Interviewer: The target is a DUF1320 domain-containing protein from Candidatus Bathyarchaeota: MGYASLEMVKERLGLDPSDTSRDEVLQAKIASADAFIDNLLKPYVEVPLANPPQMVRDASADLAAALFEEDRLAGGGGSQDKIHVWRRRALEALEAYIRETFGGYYTSTESLKGGGVG

The starting nanobody, numbered sequentially like the target, is: EVQLVESGGGLVQPGGSLRLSCAASDYTGSLILMGWYRQAPGKGREFVAAITLLGLRIYADSVKGRFTISRDNSKNTVYLQMNSLRAEDTAVYYCAAIADFSTPRYYWGQGTQVTVSS

Computed backbone of the complex, before any changes:
Amino acid sequence: MGYASLEMVKERLGLDPSDTSRDEVLQAKIASADAFIDNLLKPYVEVPLANPPQMVRDASADLAAALFEEDRLAGGGGSQDKIHVWRRRALEALEAYIRETFGGYYTSTESLKGGGVG
Amino acid sequence: EVQLVESGGGLVQPGGSLRLSCAASDYTGSLILMGWYRQAPGKGREFVAAITLLGLRIYADSVKGRFTISRDNSKNTVYLQMNSLRAEDTAVYYCAAIADFSTPRYYWGQGTQVTVSS
């Protein structure tokens, strides 16, 4: 089971939840998204997450949707704007999760200072 | 196929500094994750630092406050500024990257030796 459900990804893509014709492809995209997420998180926590929080689940769905849309773009359909939006949103959610869960990376003089206070 | 080439390793006294660089070639897109791992003799490979395409910086606890990762997306190059070096930082440092979300495996460089000698 991946961090995202098929329903979450279909919702982003505007696909009918009862249409199972793309389920195998979508599951593969979720697996790729989750592998990336796991590589990003493993310095801080044991992966895969047993109880992924919603923001990690949403990031998985966004990345899987982006991956599926990339296939459509290569075939002459799809939207580069949607791919960009989903990728950015997913990375921002994962950054927020890491910061909130494991401490700020941009907020002290001993670390690289970003914005805000940690 | 992404090729990663490290440079900047060497011999330094405790308390000294080094700057590692890693340039990616044979890849024209922006790498979604770049970073550094290290391996001391007789030990496993250890995460050091990573930086995402959006600029989130991730550090191992052992290097926080002493090491700074940065990237130049126009050159697909990642840097590791290592300050306040200690004997325990002695290792072969490997550049690592994930090229895209569809194949979220690491590509690895050949390694560069860092030796901190008292």
């Amino acid at each position: 089971m991946g961090y995202a459900s098929l329903e979450m990804v279909k919702e982003r893509l505007g696909l009918d939840p009862s249409d199972t014709s793309r389920d195998e492809v979508l599951q593969a995209k979720i697996a790729s998204a989750d592998a990336f997420i796991d590589n990003l998180l493993k310095p801080y926590v044991e992966v895969p997450l047993a109880n992924p929080p919603q923001m990690v689940r949403d990031a998985s769905a966004d990345l899987a949707a982006a991956l599926f849309e990339e296939d459509r773009l290569a075939g002459g359909g799809g939207s580069q704007d949607k791919i960009h939006v989903w990728r950015r949103r997913a990375l921002e959610a994962l950054e927020a999760y890491i910061r909130e869960t494991f401490g700020g990376y941009y907020t002290s003089t001993e670390s690289l200072k970003g914005g805000g206070v940690g | 196929e992404v090729q990663l080439v490290e440079s900047g390793g060497g011999l330094v006294q405790p308390g000294g500094s080094l700057r590692l660089s890693c340039a990616a070639s044979d890849y024209t897109g922006s790498l979604i994750l770049m970073g550094w791992y290290r391996q001391a003799p007789g030990k496993g490979r250890e995460f050091v630092a990573a930086i995402t395409l959006l600029g989130l910086r991730i550090y191992a606890d052992s290097v926080k406050g002493r090491f700074t990762i940065s990237r130049d997306n126009s050159k697909n190059t990642v840097y590791l500024q290592m300050n306040s070096l200690r004997a325990e930082d002695t290792a072969v440092y490997y550049c690592a990257a994930i090229a895209d979300f569809s194949t979220p495996r690491y590509y690895w460089g050949q390694g560069t030796q860092v030796t901190v000698s008292s």

Designer: Every structure and binding effect discussed here is computed rather than measured.

Interviewer: What does G55V+F101Y+P104K do to the nanobody?

Designer: G55 grazes target Y106, F101 sits against target F36, L63, L67, R87 and L91, and P104 contacts target S32, A35, F36 and N39. Predicted affinity decreases sharply, and no reliable pose emerges. Added polarity may suit this largely hydrophobic patch poorly, but no replacement can be singled out.

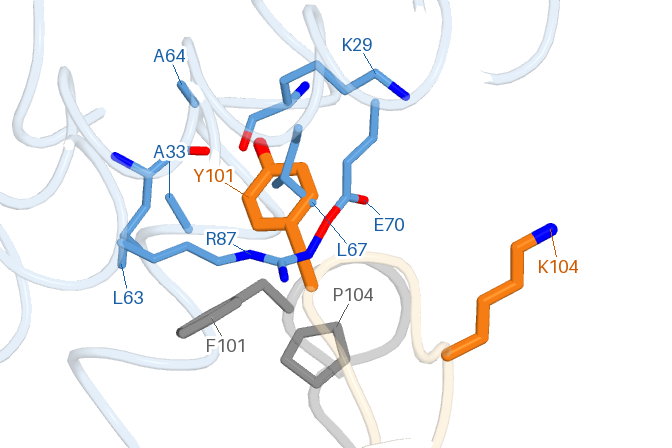
F101Y+P104K is laid onto the parent's pose near target L63, L67 and R87, with old side chains gray, new ones orange and target residues blue. Throughout, dashed lines are the polar contacts of just the one model drawn; a bond that most other predictions lack is treated as absent in the text.

Interviewer: What about I58L+P104T+Y106H?

Designer: I58 in CDR2 rests on target Y44, while the binder's P104 and Y106 in CDR3 both meet target N39. Predicted affinity decreases greatly. The binder cannot be placed with confidence, so the cause stays open.

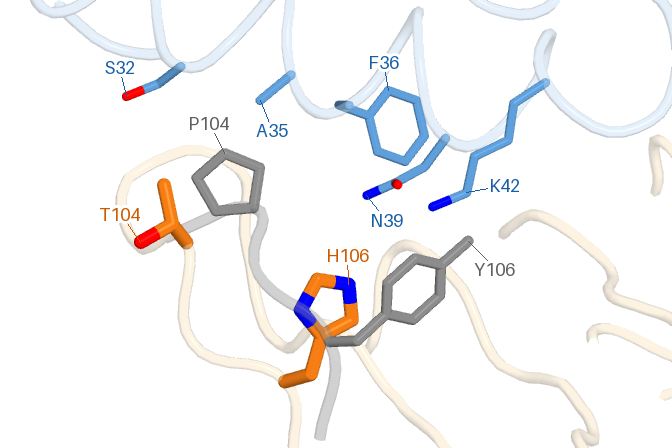
P104T+Y106H is shown beside target A35, F36 and N39.

Interviewer: And L54V+G55S+I58D, all in CDR2?

Designer: L54 touches target L91, G55 brushes target Y106, and I58 meets target Y44. There is a large decrease in predicted affinity, with no dependable pose. Trading hydrophobic bulk for shorter or charged side chains may contribute.

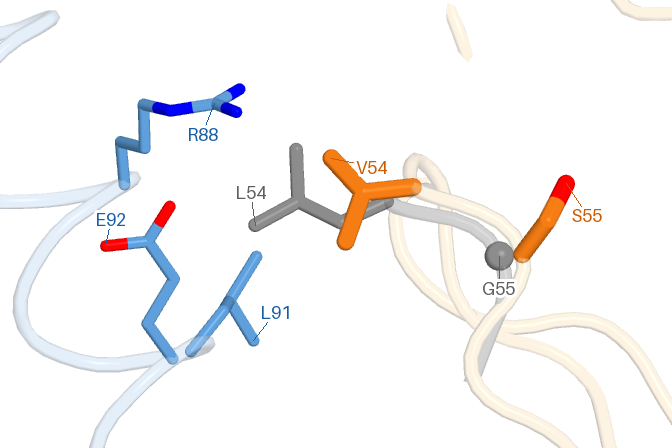
L54V+G55S is laid onto the parent's pose near target R88, L91 and E92.

Interviewer: What does Y106D do alone?

Designer: The binder's Y106 lies against target N39. Predicted affinity decreases steeply, and the pose becomes uncertain. In this parent, aspartate apparently cannot make up for the ring's packing.

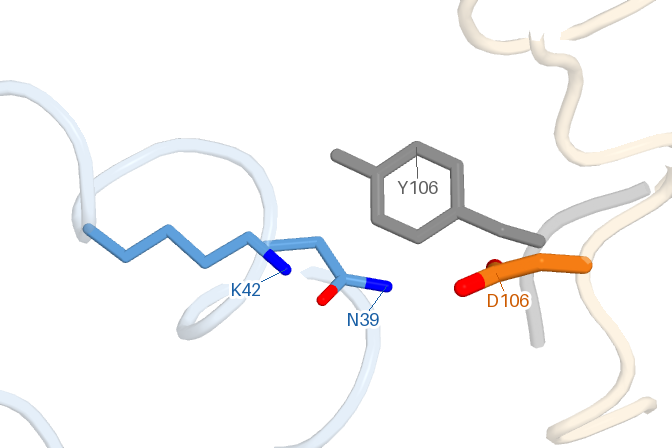
Y106D is shown with target N39 and K42.

Interviewer: How does I58N+P104A+R105E fare?

Designer: I58 contacts target Y44, P104 lies along the target helix around A35, and R105 has no steady partner. Predicted affinity increases, making this variant the parent. In a shifted pose, N58 hydrogen-bonds to target Y44 and the G103 backbone, while A104 keeps the backbone bond to target N39. Binder T52 and L54 now reach target E95. The new bonds plausibly help, though the replacements are not separated.

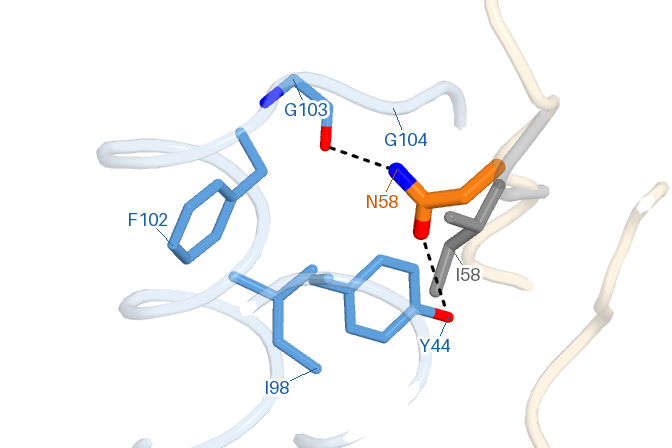
I58N is shown near target Y44 and G103, with the old binder laid onto the new pose.

Interviewer: What happens with S30D in CDR1?

Designer: S30 only skims target G115 and G116. Predicted affinity increases, and D30 is carried forward. It skims the same glycines, so the contacts do not explain the gain.

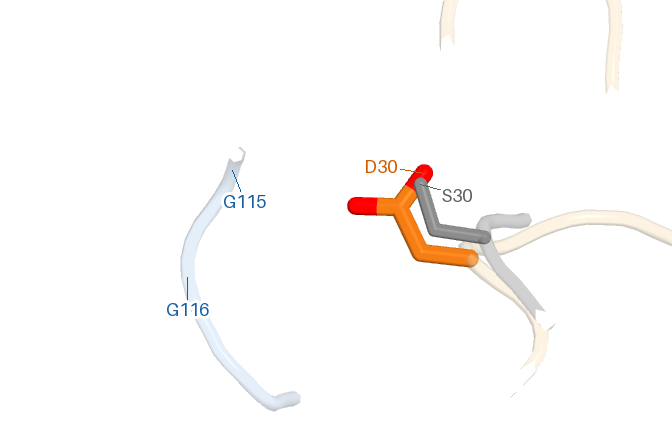
S30D is shown beside target G115 and G116.

Interviewer: And D30A+L54M+R57Q?

Designer: D30 has those faint contacts, L54 lies against target R88, L91, E92 and E95, and R57 forms a salt bridge with target E110. Predicted affinity decreases. M54 loses target R88, and Q57 gives up the bridge while hydrogen-bonding to target T107. Either change could matter, as could removing D30.

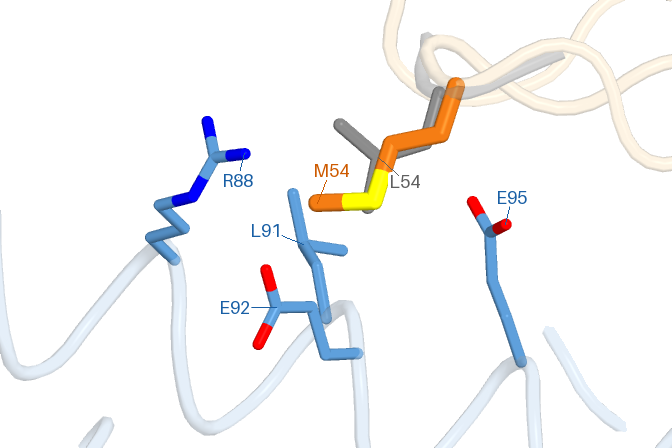
L54M is shown with target R88, L91, E92 and E95.

Interviewer: What does L33R do?

Designer: L33 in CDR1 leans on target L40. This variant's predicted affinity decreases. R33 still touches that leucine, so the cost may come from bringing in a charge without a polar partner.

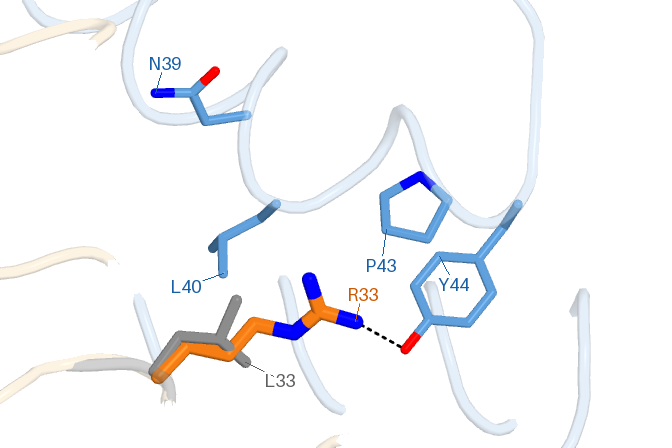
L33R is shown near target N39, L40 and P43.

Interviewer: And next door, I32K?

Designer: I32 sits against target F36. Predicted affinity decreases sharply, leaving no trustworthy pose. A charged lysine is probably a poor substitute for a branched hydrocarbon on that ring.

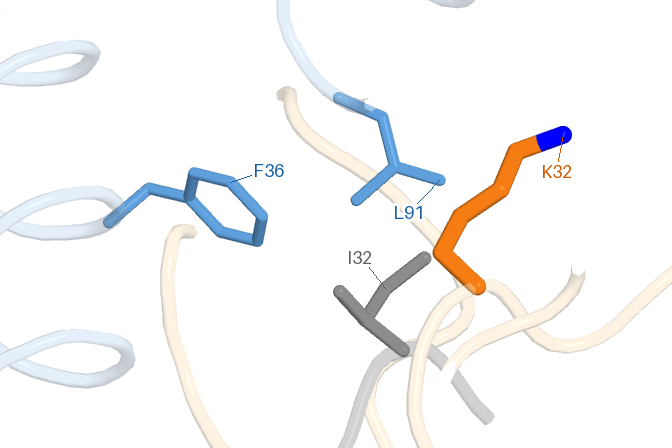
I32K is shown with target F36 and L91.

Interviewer: What about restoring proline with A104P?

Designer: A104 touches target A35, and its backbone bonds to target N39. Predicted affinity increases, so this becomes the parent. Proline keeps both contacts and adds target F36, which may explain the gain, along with a stiffer loop.

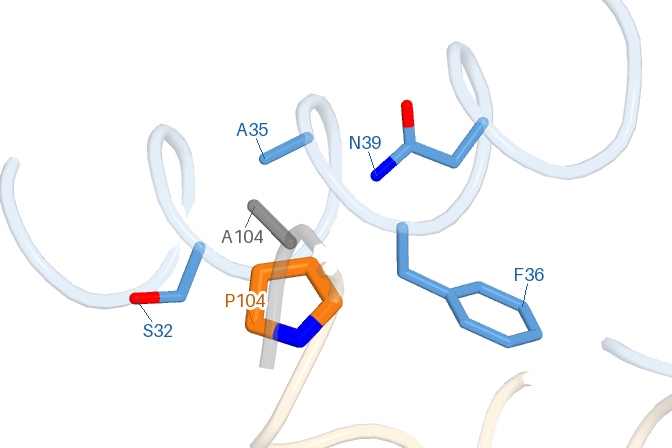
A104P is shown beside target A35, F36 and N39.

Interviewer: How does R57T+E105Y+Y106D turn out?

Designer: R57 pairs with target E110 and the Y105 backbone, and E105 grazes target N39. Binder Y106 rests on target N39 and K42, also bonding to the N39 backbone. Predicted affinity decreases greatly, without a reliable pose. Losing the salt bridge and the ring could both contribute.

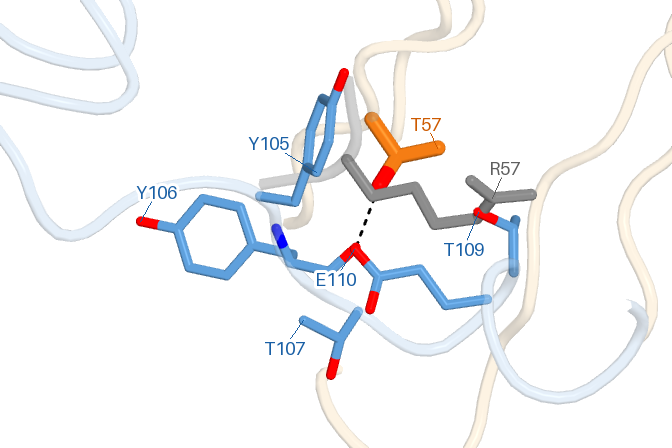
R57T is shown near target Y105, T107 and E110.

Interviewer: What does L33R do in this parent, with P104 present?

Designer: L33 still contacts target L40. The decrease in predicted affinity is large. R33 hydrogen-bonds to the backbone of target L40 and reaches target P43, so the contacts alone do not account for the loss.

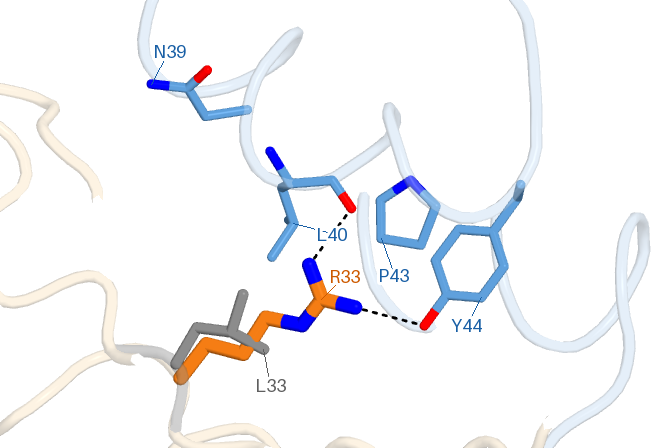
L33R is shown with target L40, P43 and Y44.

Interviewer: And L54N+P104R+Y106R?

Designer: L54 lies along the target helix around L91, P104 covers target A35 and F36, and binder Y106 meets target N39 and K42. Predicted affinity decreases steeply, and the placement is unresolved. Polar and charged groups may disrupt packing at any of these sites.

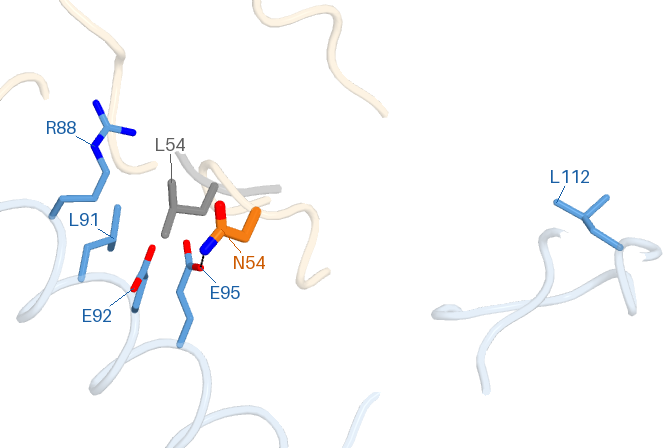
L54N is shown beside target R88, L91, E92 and E95.

Interviewer: What comes of L33R+P104A+Y106D?

Designer: L33 touches target L40, P104 target A35 and F36, and binder Y106 target N39 and K42. Predicted affinity increases, and all three replacements enter the parent. R33 hydrogen-bonds to the backbone of target N39 and L40, D106 bonds to target N39, and A104 makes only faint contact. Binder I98 also gains target L40.

This variant differs from the first L33R variant only by Y106D, so aspartate helps here despite hurting the starting design. Perhaps removing the ring makes room for R33 while the acid balances its charge.

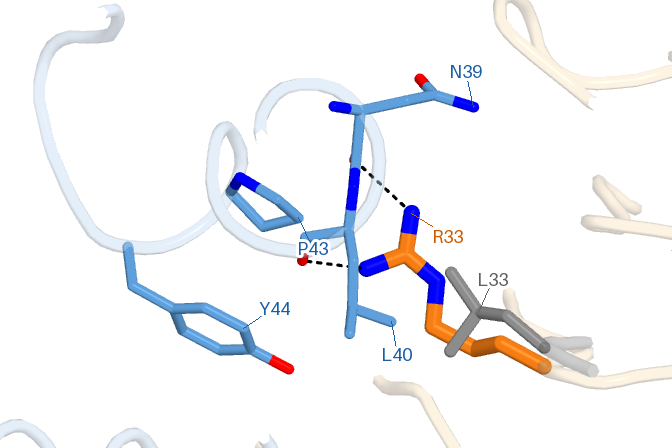
L33R is shown near target N39, L40, P43 and Y44.

Interviewer: What about L53D+L56I+F101R?

Designer: L53 meets target L91, L56 nestles among target E95, I98, R99 and the G104 to Y106 loop, and F101 contacts target F36, L63 and R87. Predicted affinity decreases sharply, with no convincing pose. Charges facing hydrophobic surfaces are a likely cause, though isoleucine's different branching could also matter.

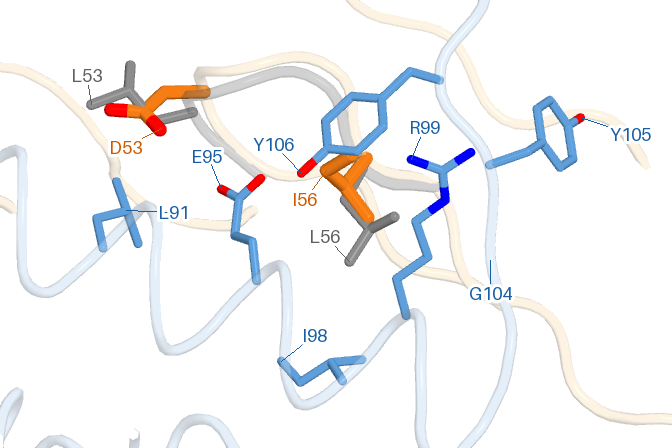
L53D+L56I is laid onto the parent's pose near target L91, E95, I98 and R99.

Interviewer: And I98L in the binder's CDR3?

Designer: That isoleucine touches target F36, N39 and L40. Predicted affinity decreases greatly. Leucine loses target N39, binder F47 loses target Y44, and N58 switches its bond from the backbone of target G103 to G104. Shape seems to matter here beyond hydrophobicity.

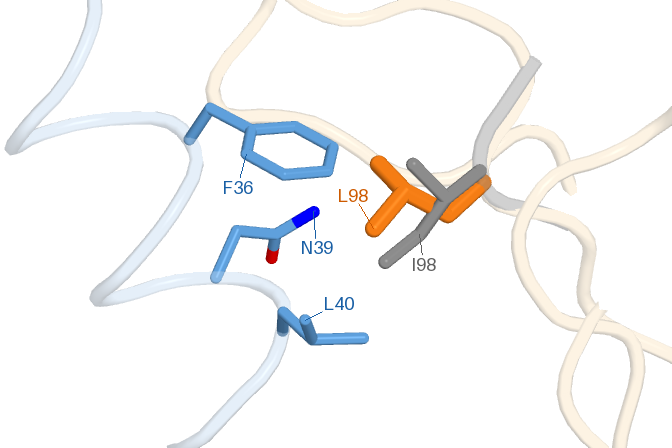
I98L is shown with target F36, N39 and L40.

Interviewer: How does I32V+L53V+N58G fare?

Designer: I32 contacts target F36, L53 contacts target L91, and N58 bonds to target Y44 and G103. A large decrease in predicted affinity follows. The pose shifts: V32 keeps its contact, V53 scarcely reaches its partner, and G58 loses the hydrogen bonds. Binder L56 also loses target R99, G104 and Y105. Together, the smaller residues probably loosen CDR2's fit.

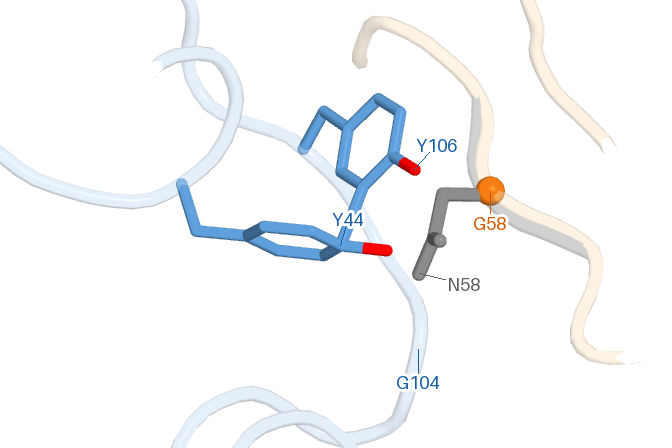
N58G is shown near target Y44, G104 and Y106, with the old binder laid onto the new pose.

Interviewer: What does I32P do?

Designer: I32 rests on target F36. Predicted affinity decreases steeply. Proline still touches the ring, but the pose moves, bringing binder S102 onto target L67 and breaking R57's salt bridge with target E110. Proline may distort CDR1 enough to tilt the binder.

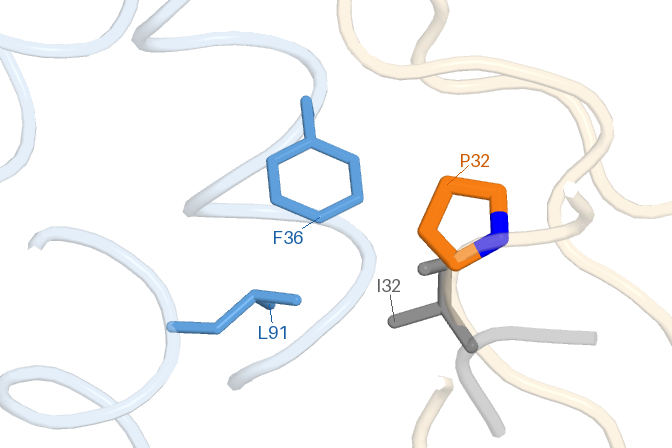
I32P is shown beside target F36 and L91.

Interviewer: Which design comes out best overall?

Designer: It carries S30D+L33R+I58N+P104A+R105E+Y106D, with a confidently modelled interface and predicted affinity far above the start: EVQLVESGGGLVQPGGSLRLSCAASDYTGDLIRMGWYRQAPGKGREFVAAITLLGLRNYADSVKGRFTISRDNSKNTVYLQMNSLRAEDTAVYYCAAIADFSTAEDYWGQGTQVTVSS

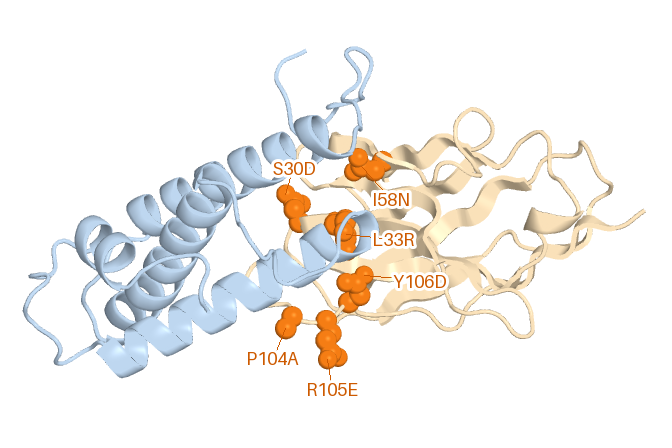
The whole final complex is shown with the target pale blue, the binder pale orange and side chains that differ from the start as orange spheres.

Interviewer: What does this target want from a binder?

Designer: The predictions favor closely fitted hydrophobic side chains against its helices. Binder I32, I98 and F101 gather on target F36, while binder L53, L54 and L56 cover the target helix from R88 to R99. The evidence is clearest for the two isoleucines, where single replacements cost heavily.

Around that core, they favor polar partners: binder N58 for target Y44 and the G103 backbone, and binder R57 for target E110. Binder R33 and D106 suit the region around target N39 when present together with A104, whereas proline beats alanine at 104 while the binder retains L33 and Y106. Binder D30 is favored for reasons the contacts leave unclear.

The predictions argue against lysine or proline at binder position 32, leucine at 98, and R33 or D106 without the other. Less directly, the combined replacements warn against shrinking or charging the hydrophobic contacts, or giving up the salt bridge.